User: The target is the Thoeris protein ThsB TIR-like domain-containing protein from Poribacteria bacterium.

Target sequence: MAKVKVFLSFEFDKDRELQPNFYAQAKKYSDYEIKDYSLKETLRPDDNSWFKEAKKQILLSDIVIIVLGQDTHNAPGVKKEVAFANQEGKPMFQTRPQKRTSGAVPGAGDEIKWDWKQIDAKISECLKK

Starting minibinder sequence: QDIEITSAEFEDGYLFFSVKLLASKGEFVEYVVVVYASKDNTLSELFERFVFLLTAFVESDDDDKITEKQLNELAKQFKEAVKSVGFKPKPN

Folding the sequences together gives this model.
């Protein structure tokens, strides 16, 4: 089972439980051994500290995945993470839970449904690049 | 049944549920839903978050909706599932 380091990008204040749902489902349904390289829930941004840590985790990860929640495309933190991932050439894509929300994050790669066959296929595609 | 909580587990402050439901295309689809739970939470609070998450995973813009009848059935099953894993929520 191939190991994949994932940085999960999402709006913490509005969608905080999407992270534990993603990784719990990944453990059960993914063909990959998904490793959580995302920011910890208890991180306290009071200056540049959260973004310094985010940059470190993105650099260590194999793939950045955006989880599209209620208002993710307007989230300043997500926008910064996406910009950094693009700057560093990290493979990146977006996944949307099957509930209507606002649009995708510009520049964050292909959008796919929250479906583990599609997520695994996209991971495979990203790793070949 | 058209909707069923098929398993529940409590580990490290999280309640893990497997939910099976009959999709609009006539096939059963299974969902894993994870809810953070502490002794400060009431059963009602946990159910509300469970439903919000499940709905986000199930409902697309188109064909799959969780009906009020299914929600009422889930409420009964959720209470039993939480009890079955030994988690004791805060009284209302």
């Amino acid at each position: 089972m191939a190991k994949v380091k994932v940085f999960l990008s999402f709006e913490f204040d509005k969608d905080r439980e999407l992270q534990p749902n993603f990784y719990a489902q990944a453990k059960k349904y993914s063909d990959y051994e998904i490793k959580d390289y995302s920011l910890k829930e208890t991180l306290r941004p009071d200056d540049n500290s959260w973004f310094k840590e985010a940059k470190k985790q993105i650099l260590l990860s194999d793939i950045v995945i955006i989880v599209l929640g209620q208002d993710t495309h307007n989230a300043p933190g997500v926008k910064k993470e996406v910009a950094f991932a693009n700057q560093e050439g990290k493979p990146m894509f977006q996944t949307r839970p099957q509930k209507r929300t606002s649009g995708a994050v510009p520049g964050a790669g292909d959008e796919i449904k929250w479906d583990w066959k599609q997520i695994d296929a996209k991971i495979s595609e990203c790793l070949k690049k | 049944q058209d909707i069923e909580i098929t398993s529940a587990e409590f580990e490290d402050g999280y309640l893990f549920f497997s939910v099976k439901l009959l999709a609009s295309k006539g096939e059963f689809v299974e969902y894993v839903v994870v809810v953070y739970a502490s002794k400060d939470n009431t059963l009602s609070e946990l159910f509300e978050r469970f439903v919000f998450l499940l709905t986000a995973f199930v409902e697309s813009d188109d064909d799959d909706k969780i009906t009020e009848k299914q929600l009422n059935e889930l409420a009964k099953q959720f209470k039993e599932a939480v009890k079955s894993v030994g988690f004791k929520p805060k009284p209302n």

All structures and outcomes here are computed, not measured in an experiment.

The first design is D61I, in a binder loop where Asp61 has no consistent contact with the target. What happens?

Expert: Predicted binding is improved, and this design becomes the parent sequence. Ile61 only grazes target Gln98. Elsewhere, binder Tyr36 gains contact with target Arg16, while binder Val32 loses its close fit against target Gln25 and Tyr29. These contacts do not clearly explain the gain.

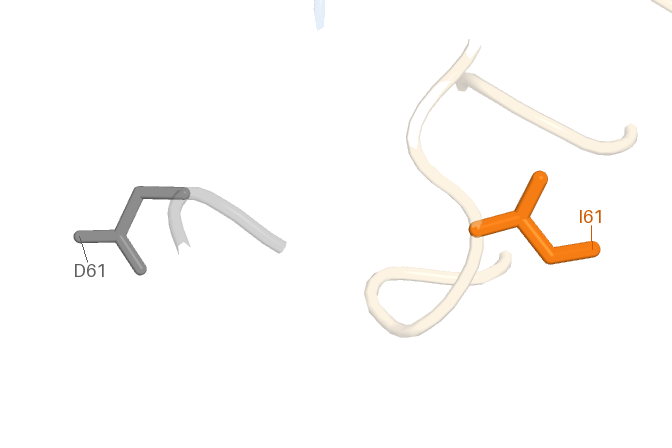
D61I, with the old binder laid onto the new pose, the old side chain gray and the new one orange; target residues, blue in close-ups, are too distant to be drawn here. Here and below, any dashes link polar atoms that lie close in one sampled model; the text goes by what most predictions agree on, which may be fewer bonds.

User: Binder Glu30, in strand 3, forms a salt bridge with target Lys28 and a backbone hydrogen bond to Tyr29. What does E30F do?

Expert: Predicted affinity is far lower than for the parent sequence, and the binder cannot be placed reliably on the target. Phenylalanine has no charge to pair with Lys28, so losing the salt bridge is a likely cause.

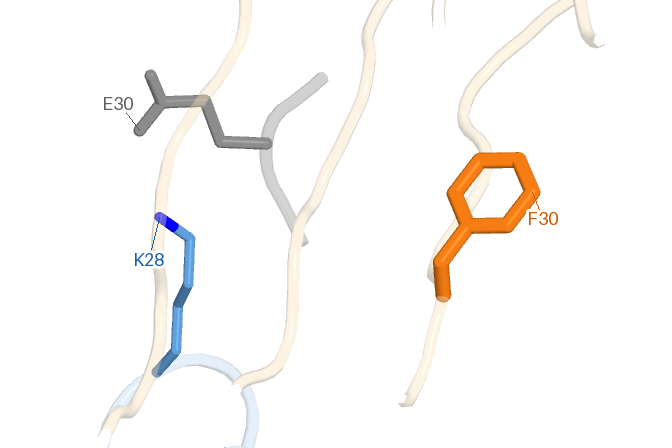
E30F, laid onto the earlier design's pose, with target Lys28.

User: In helix 1, binder Phe57 rests against target Leu18, Asn21, Pro97 and Trp114. How does F57E fare?

Expert: It scores far below the parent sequence, with no dependable model of the complex. The ring probably fills a largely nonpolar pocket, where glutamate would have to shed water without a countercharge to compensate.

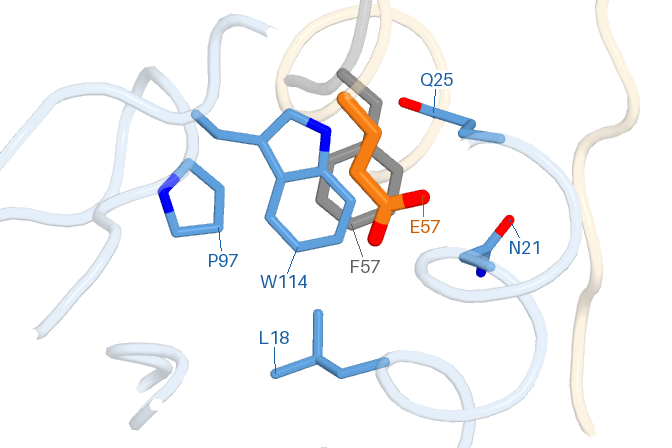
F57E with target Leu18, Asn21, Gln25, Pro97 and Trp114.

User: Arg49, in the same binder helix, lies against target Glu17 and forms a salt bridge with it. What about R49E?

Expert: This replacement is predicted to be strongly deleterious, and the binding arrangement becomes uncertain. Reversing the charge presumably turns attraction to Glu17 into repulsion.

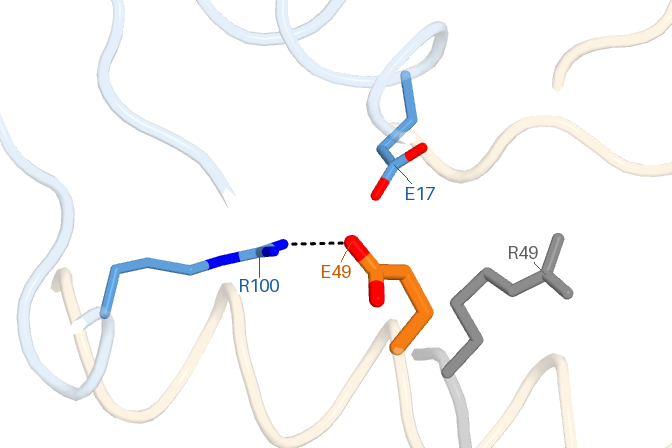
R49E with target Glu17 and Arg100.

User: Back in the binder loop, Ile61 just brushes target Gln98. What is the effect of I61Y?

Expert: Predicted binding is essentially unchanged, so Ile61 stays. Tyr61 hydrogen bonds to target Gln25 and Trp116 and lies against Tyr29, Asp115 and Trp116. Binder Val32 gains contact with target Ala24, and binder Ser60 bonds to the backbone of target Trp114, but the backbone bond between binder Ala56 and target Gln98 disappears. The gains and the loss may offset each other; more contacts need not mean higher predicted affinity.

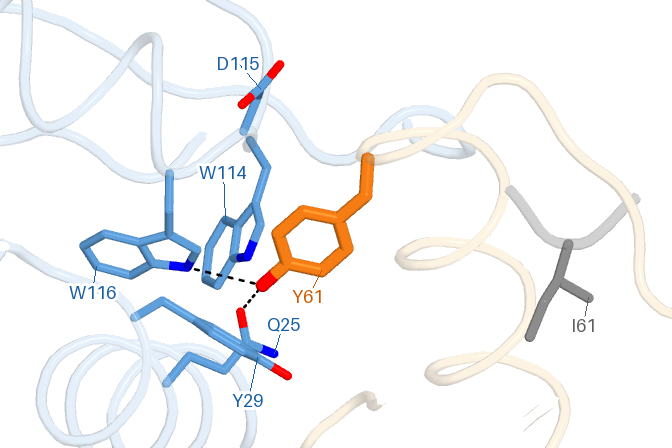
I61Y, with the old binder laid onto the new pose, beside target Gln25, Tyr29, Trp114, Asp115 and Trp116.

User: Binder Val34, in strand 3, contacts target Pro20 and Asn21 and makes a backbone hydrogen bond to Asn21. How does V34T compare?

Expert: Predicted binding is greatly reduced, and no trustworthy pose emerges. Threonine has nearly the shape of valine but swaps a methyl for a hydroxyl, which suggests that the spot beside Pro20 needs a nonpolar group.

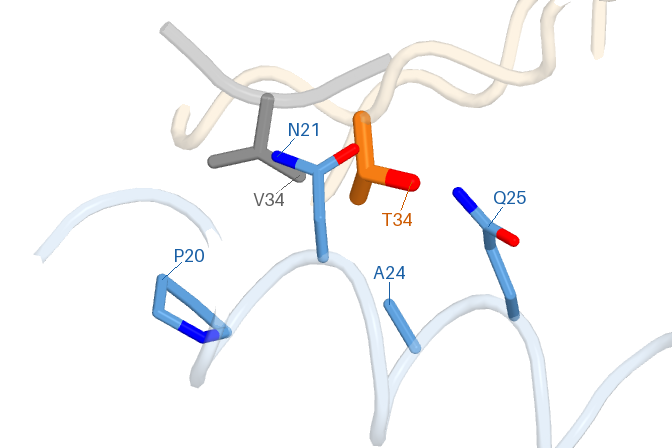
V34T with target Pro20, Asn21, Ala24 and Gln25.

User: On the same strand, Val32 lightly touches target Asn21, Ala24, Gln25, Lys28 and Tyr29. What happens with V32W?

Expert: The design scores below the parent sequence, and its position on the target is uncertain. Light contact with several neighbors does not imply spare room, and tryptophan may be too bulky to fit among them.

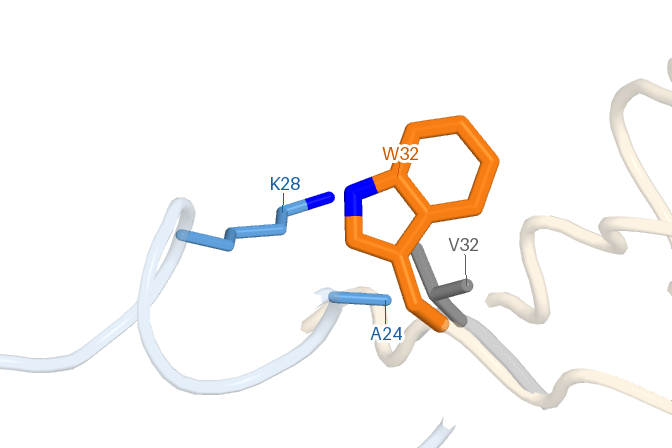
V32W with target Ala24 and Lys28.

User: Binder Ala56, in helix 1, shares a backbone-to-backbone hydrogen bond with target Gln98. What does A56K give?

Expert: Much lower predicted affinity, with no reliable structure for the complex. A long, positive side chain might crowd this target loop and be repelled by its Lys99 and Arg100.

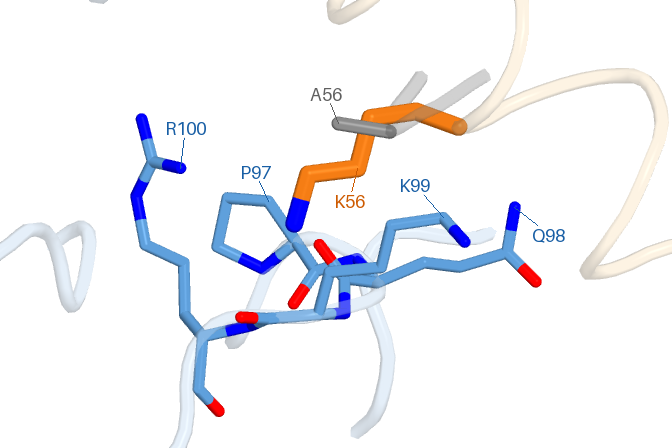
A56K, laid onto the earlier design's pose, with target Pro97, Gln98, Lys99 and Arg100.

User: Its binder neighbor Thr55 also makes a backbone hydrogen bond to target Gln98. How about T55Y?

Expert: The replacement is predicted to be neutral and is not carried forward. Tyr55 keeps the bond and leans against target Lys99. A bond made through the backbone can survive a change of side chain, which may explain the tolerance.

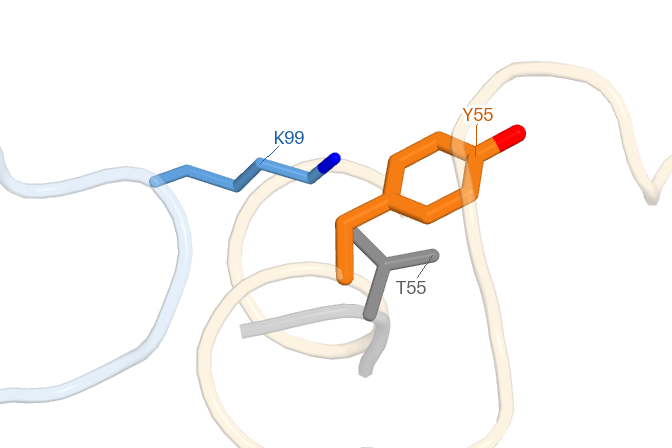
T55Y with target Lys99.

User: In binder strand 3, Tyr36 sits against target Arg16 and Glu17. What does Y36I do?

Expert: Predicted affinity is far higher, and the parent sequence now carries Y36I/D61I. Ile36 keeps both contacts and makes a backbone hydrogen bond to Glu17, as Tyr36 does in the starting design. Isoleucine branches close to the backbone and favors strands, so it may steady this segment while fitting the nonpolar stems of the two target side chains.

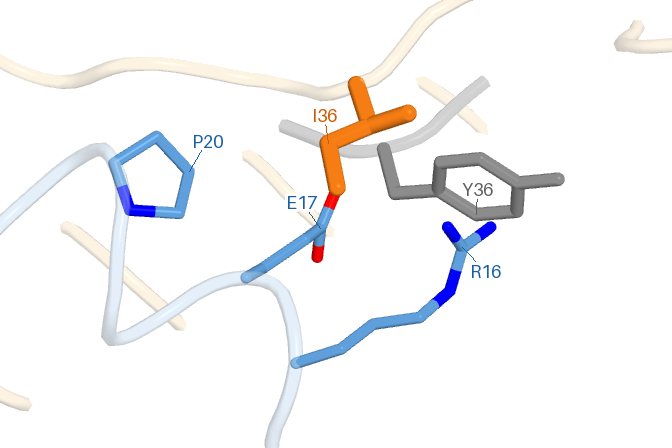
Y36I with target Arg16, Glu17 and Pro20.

User: With binder Ile36 touching target Arg16 and Glu17 and making that backbone bond, what follows from I36P?

Expert: Predicted binding is reduced. Pro36 still touches Glu17 but loses the hydrogen bond and the Arg16 contact, and binder Tyr31 loses a backbone bond to target Tyr29. Proline lacks an amide hydrogen and fits strands poorly, either of which could account for this.

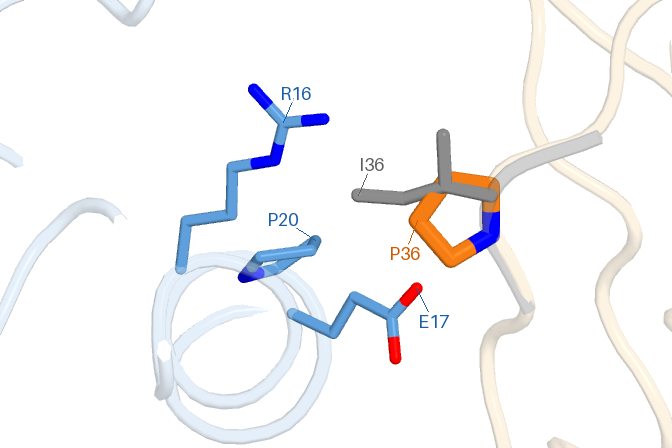
I36P with target Arg16, Glu17 and Pro20.

User: And I36R, starting from the same isoleucine contacts?

Expert: It scores below the parent sequence, so Ile36 stays. Arg36 keeps the backbone bond, forms salt bridges with target Glu17 and Glu41, and lies against target Arg16, hydrogen bonding to its backbone. However, this brings two positive charges together, and the binder's Tyr31 bond is again lost. Repulsion and the cost of fixing a flexible side chain may outweigh the salt bridges.

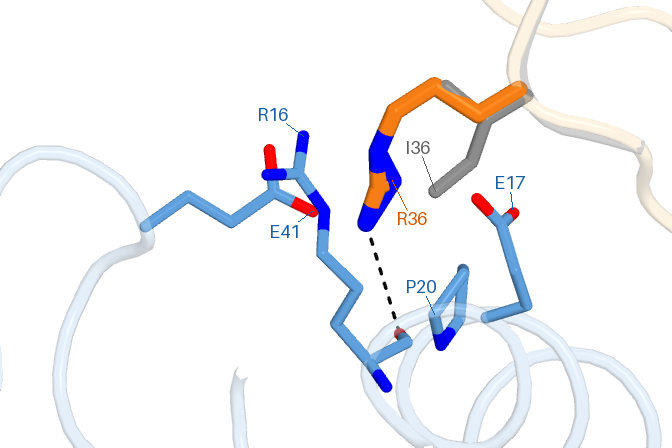
I36R with target Arg16, Glu17, Pro20 and Glu41.

User: Binder Val34 still contacts target Pro20 and Asn21, with its backbone bond to Asn21. What is predicted for V34N?

Expert: It is predicted to be strongly deleterious, leaving the binder without a well-defined placement. Asparagine and threonine differ in shape but are both polar, which strengthens the inference that this position needs a hydrophobic side chain.

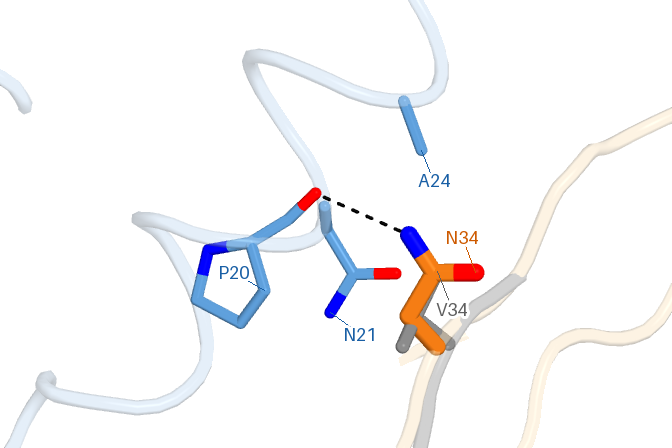
V34N with target Pro20, Asn21 and Ala24.

User: Asp63, in a binder loop, has only glancing contact with target Lys99. How does D63V fare?

Expert: Predicted affinity is about the same, and the parent sequence keeps Asp63. Val63 meets Lys99 just as lightly, so the charge here seems to contribute little.

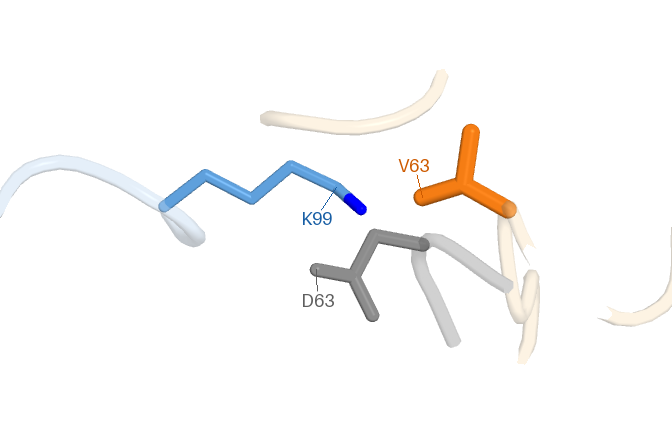
D63V with target Lys99.

User: Binder Val35, in strand 3, has only marginal contact with target Glu17. What about V35D?

Expert: The design scores far below the parent sequence, and the complex cannot be modelled with confidence. Aspartate might repel Glu17, or it might destabilize the binder's strand, since it suits strands much less than valine does.

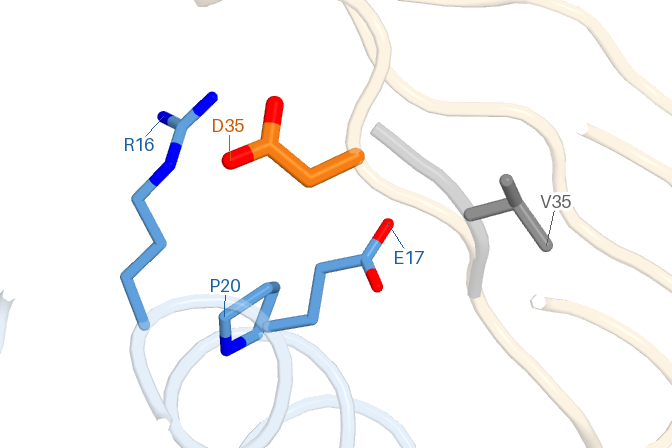
V35D, laid onto the earlier design's pose, with target Arg16, Glu17 and Pro20.

User: What does V35Y do at that same valine near target Glu17?

Expert: Predicted binding is sharply reduced, again without a reliable pose. Tyrosine is uncharged, so repulsion cannot explain both results, and valine's slight target contact explains neither. Val35 may instead support the binder's own fold between the interface residues Val34 and Ile36.

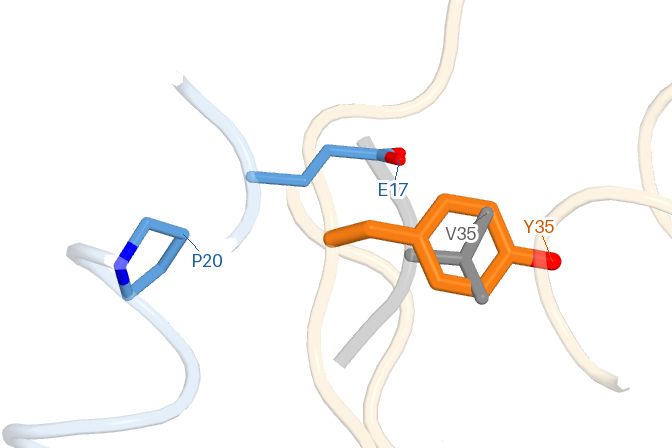
V35Y, laid onto the earlier design's pose, with target Glu17 and Pro20.

User: Returning to binder Ala56 and its backbone bond with target Gln98, what happens with A56S?

Expert: The replacement is predicted to be beneficial and joins the parent sequence. Ser56 keeps the backbone bond and adds a hydrogen bond to target Arg100. Binder Phe52 gains contact with target Lys99, and binder Thr55 and Val58 gain backbone bonds to Gln98, although binder Tyr31 loses its bond to target Tyr29. Unlike lysine, serine is small and uncharged, so it probably offers Arg100 a partner while letting the helix sit close to the loop.

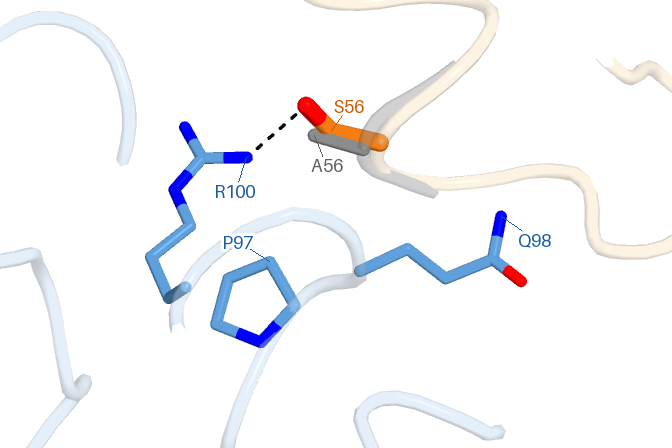
A56S with target Pro97, Gln98 and Arg100.

User: Binder Thr55 now hydrogen bonds to target Lys99, besides its backbone bond to Gln98. How does T55V compare?

Expert: Predicted binding is effectively unchanged, so Thr55 remains. Val55 retains the backbone bond and trades the hydrogen bond to Lys99 for packing against it. As with tyrosine, the backbone appears to matter more here than the side chain.

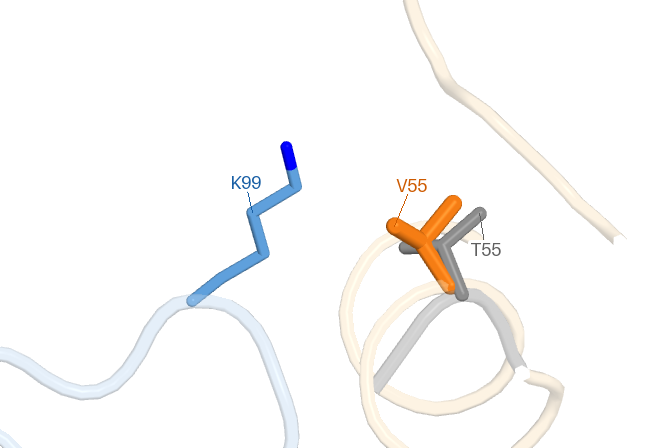
T55V with target Lys99.

User: Binder Leu53, in helix 1, rests against target Glu17. What is the result of L53R?

Expert: Predicted affinity is much lower, and no convincing bound arrangement emerges. Arginine might seem a natural partner for Glu17, but binder Arg49 already pairs with it from one helical turn away. A second arginine could repel the first while removing leucine's nonpolar packing.

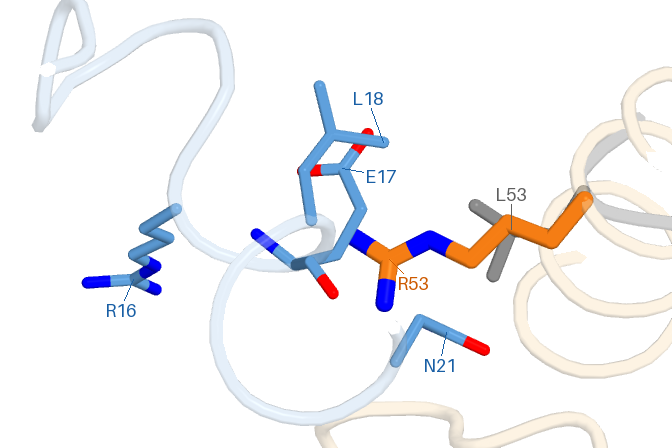
L53R, laid onto the earlier design's pose, with target Arg16, Glu17, Leu18 and Asn21.

User: Which design is best overall?

Expert: It is Y36I/A56S/D61I, which scores far above the starting design and has a confidently predicted interface.

Its sequence is: QDIEITSAEFEDGYLFFSVKLLASKGEFVEYVVVVIASKDNTLSELFERFVFLLTSFVESIDDDKITEKQLNELAKQFKEAVKSVGFKPKPN

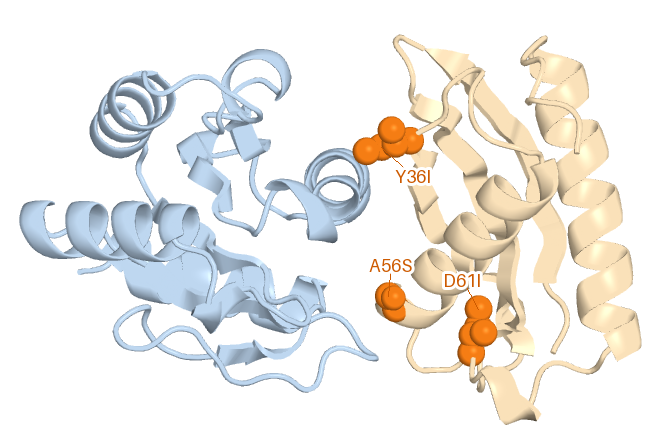
The whole final complex, with the target pale blue, the binder pale orange and the side chains that differ from the start as orange spheres.

User: What does this target want from a binder?

Expert: The predictions favor a strand with compact, branched hydrophobic side chains along the target's helical surface: Val32 near target Gln25 and Lys28, Val34 against Pro20 and Asn21, and Ile36 against Arg16, Glu17 and Pro20. Binder Val35 is also favored, perhaps for structural support. On the binder's helix, they favor an aromatic Phe57 against target Leu18 and Trp114, a nonpolar Leu53 beside Glu17, and a small, hydrogen-bonding Ser56 near Arg100. Complementary charges complete the interface, with binder Glu30 facing target Lys28 and binder Arg49 facing target Glu17.

Binder positions 55 and 63 tolerate the replacements tried, and at 61 isoleucine is preferred to aspartate, with tyrosine doing about as well. For predicted binding, the changes to avoid are polar residues at 34, charges at 53 or 57, lysine at 56, tryptophan at 32, aspartate or tyrosine at 35, tyrosine, proline or arginine at 36, and loss of the charge pairing at 30 or 49.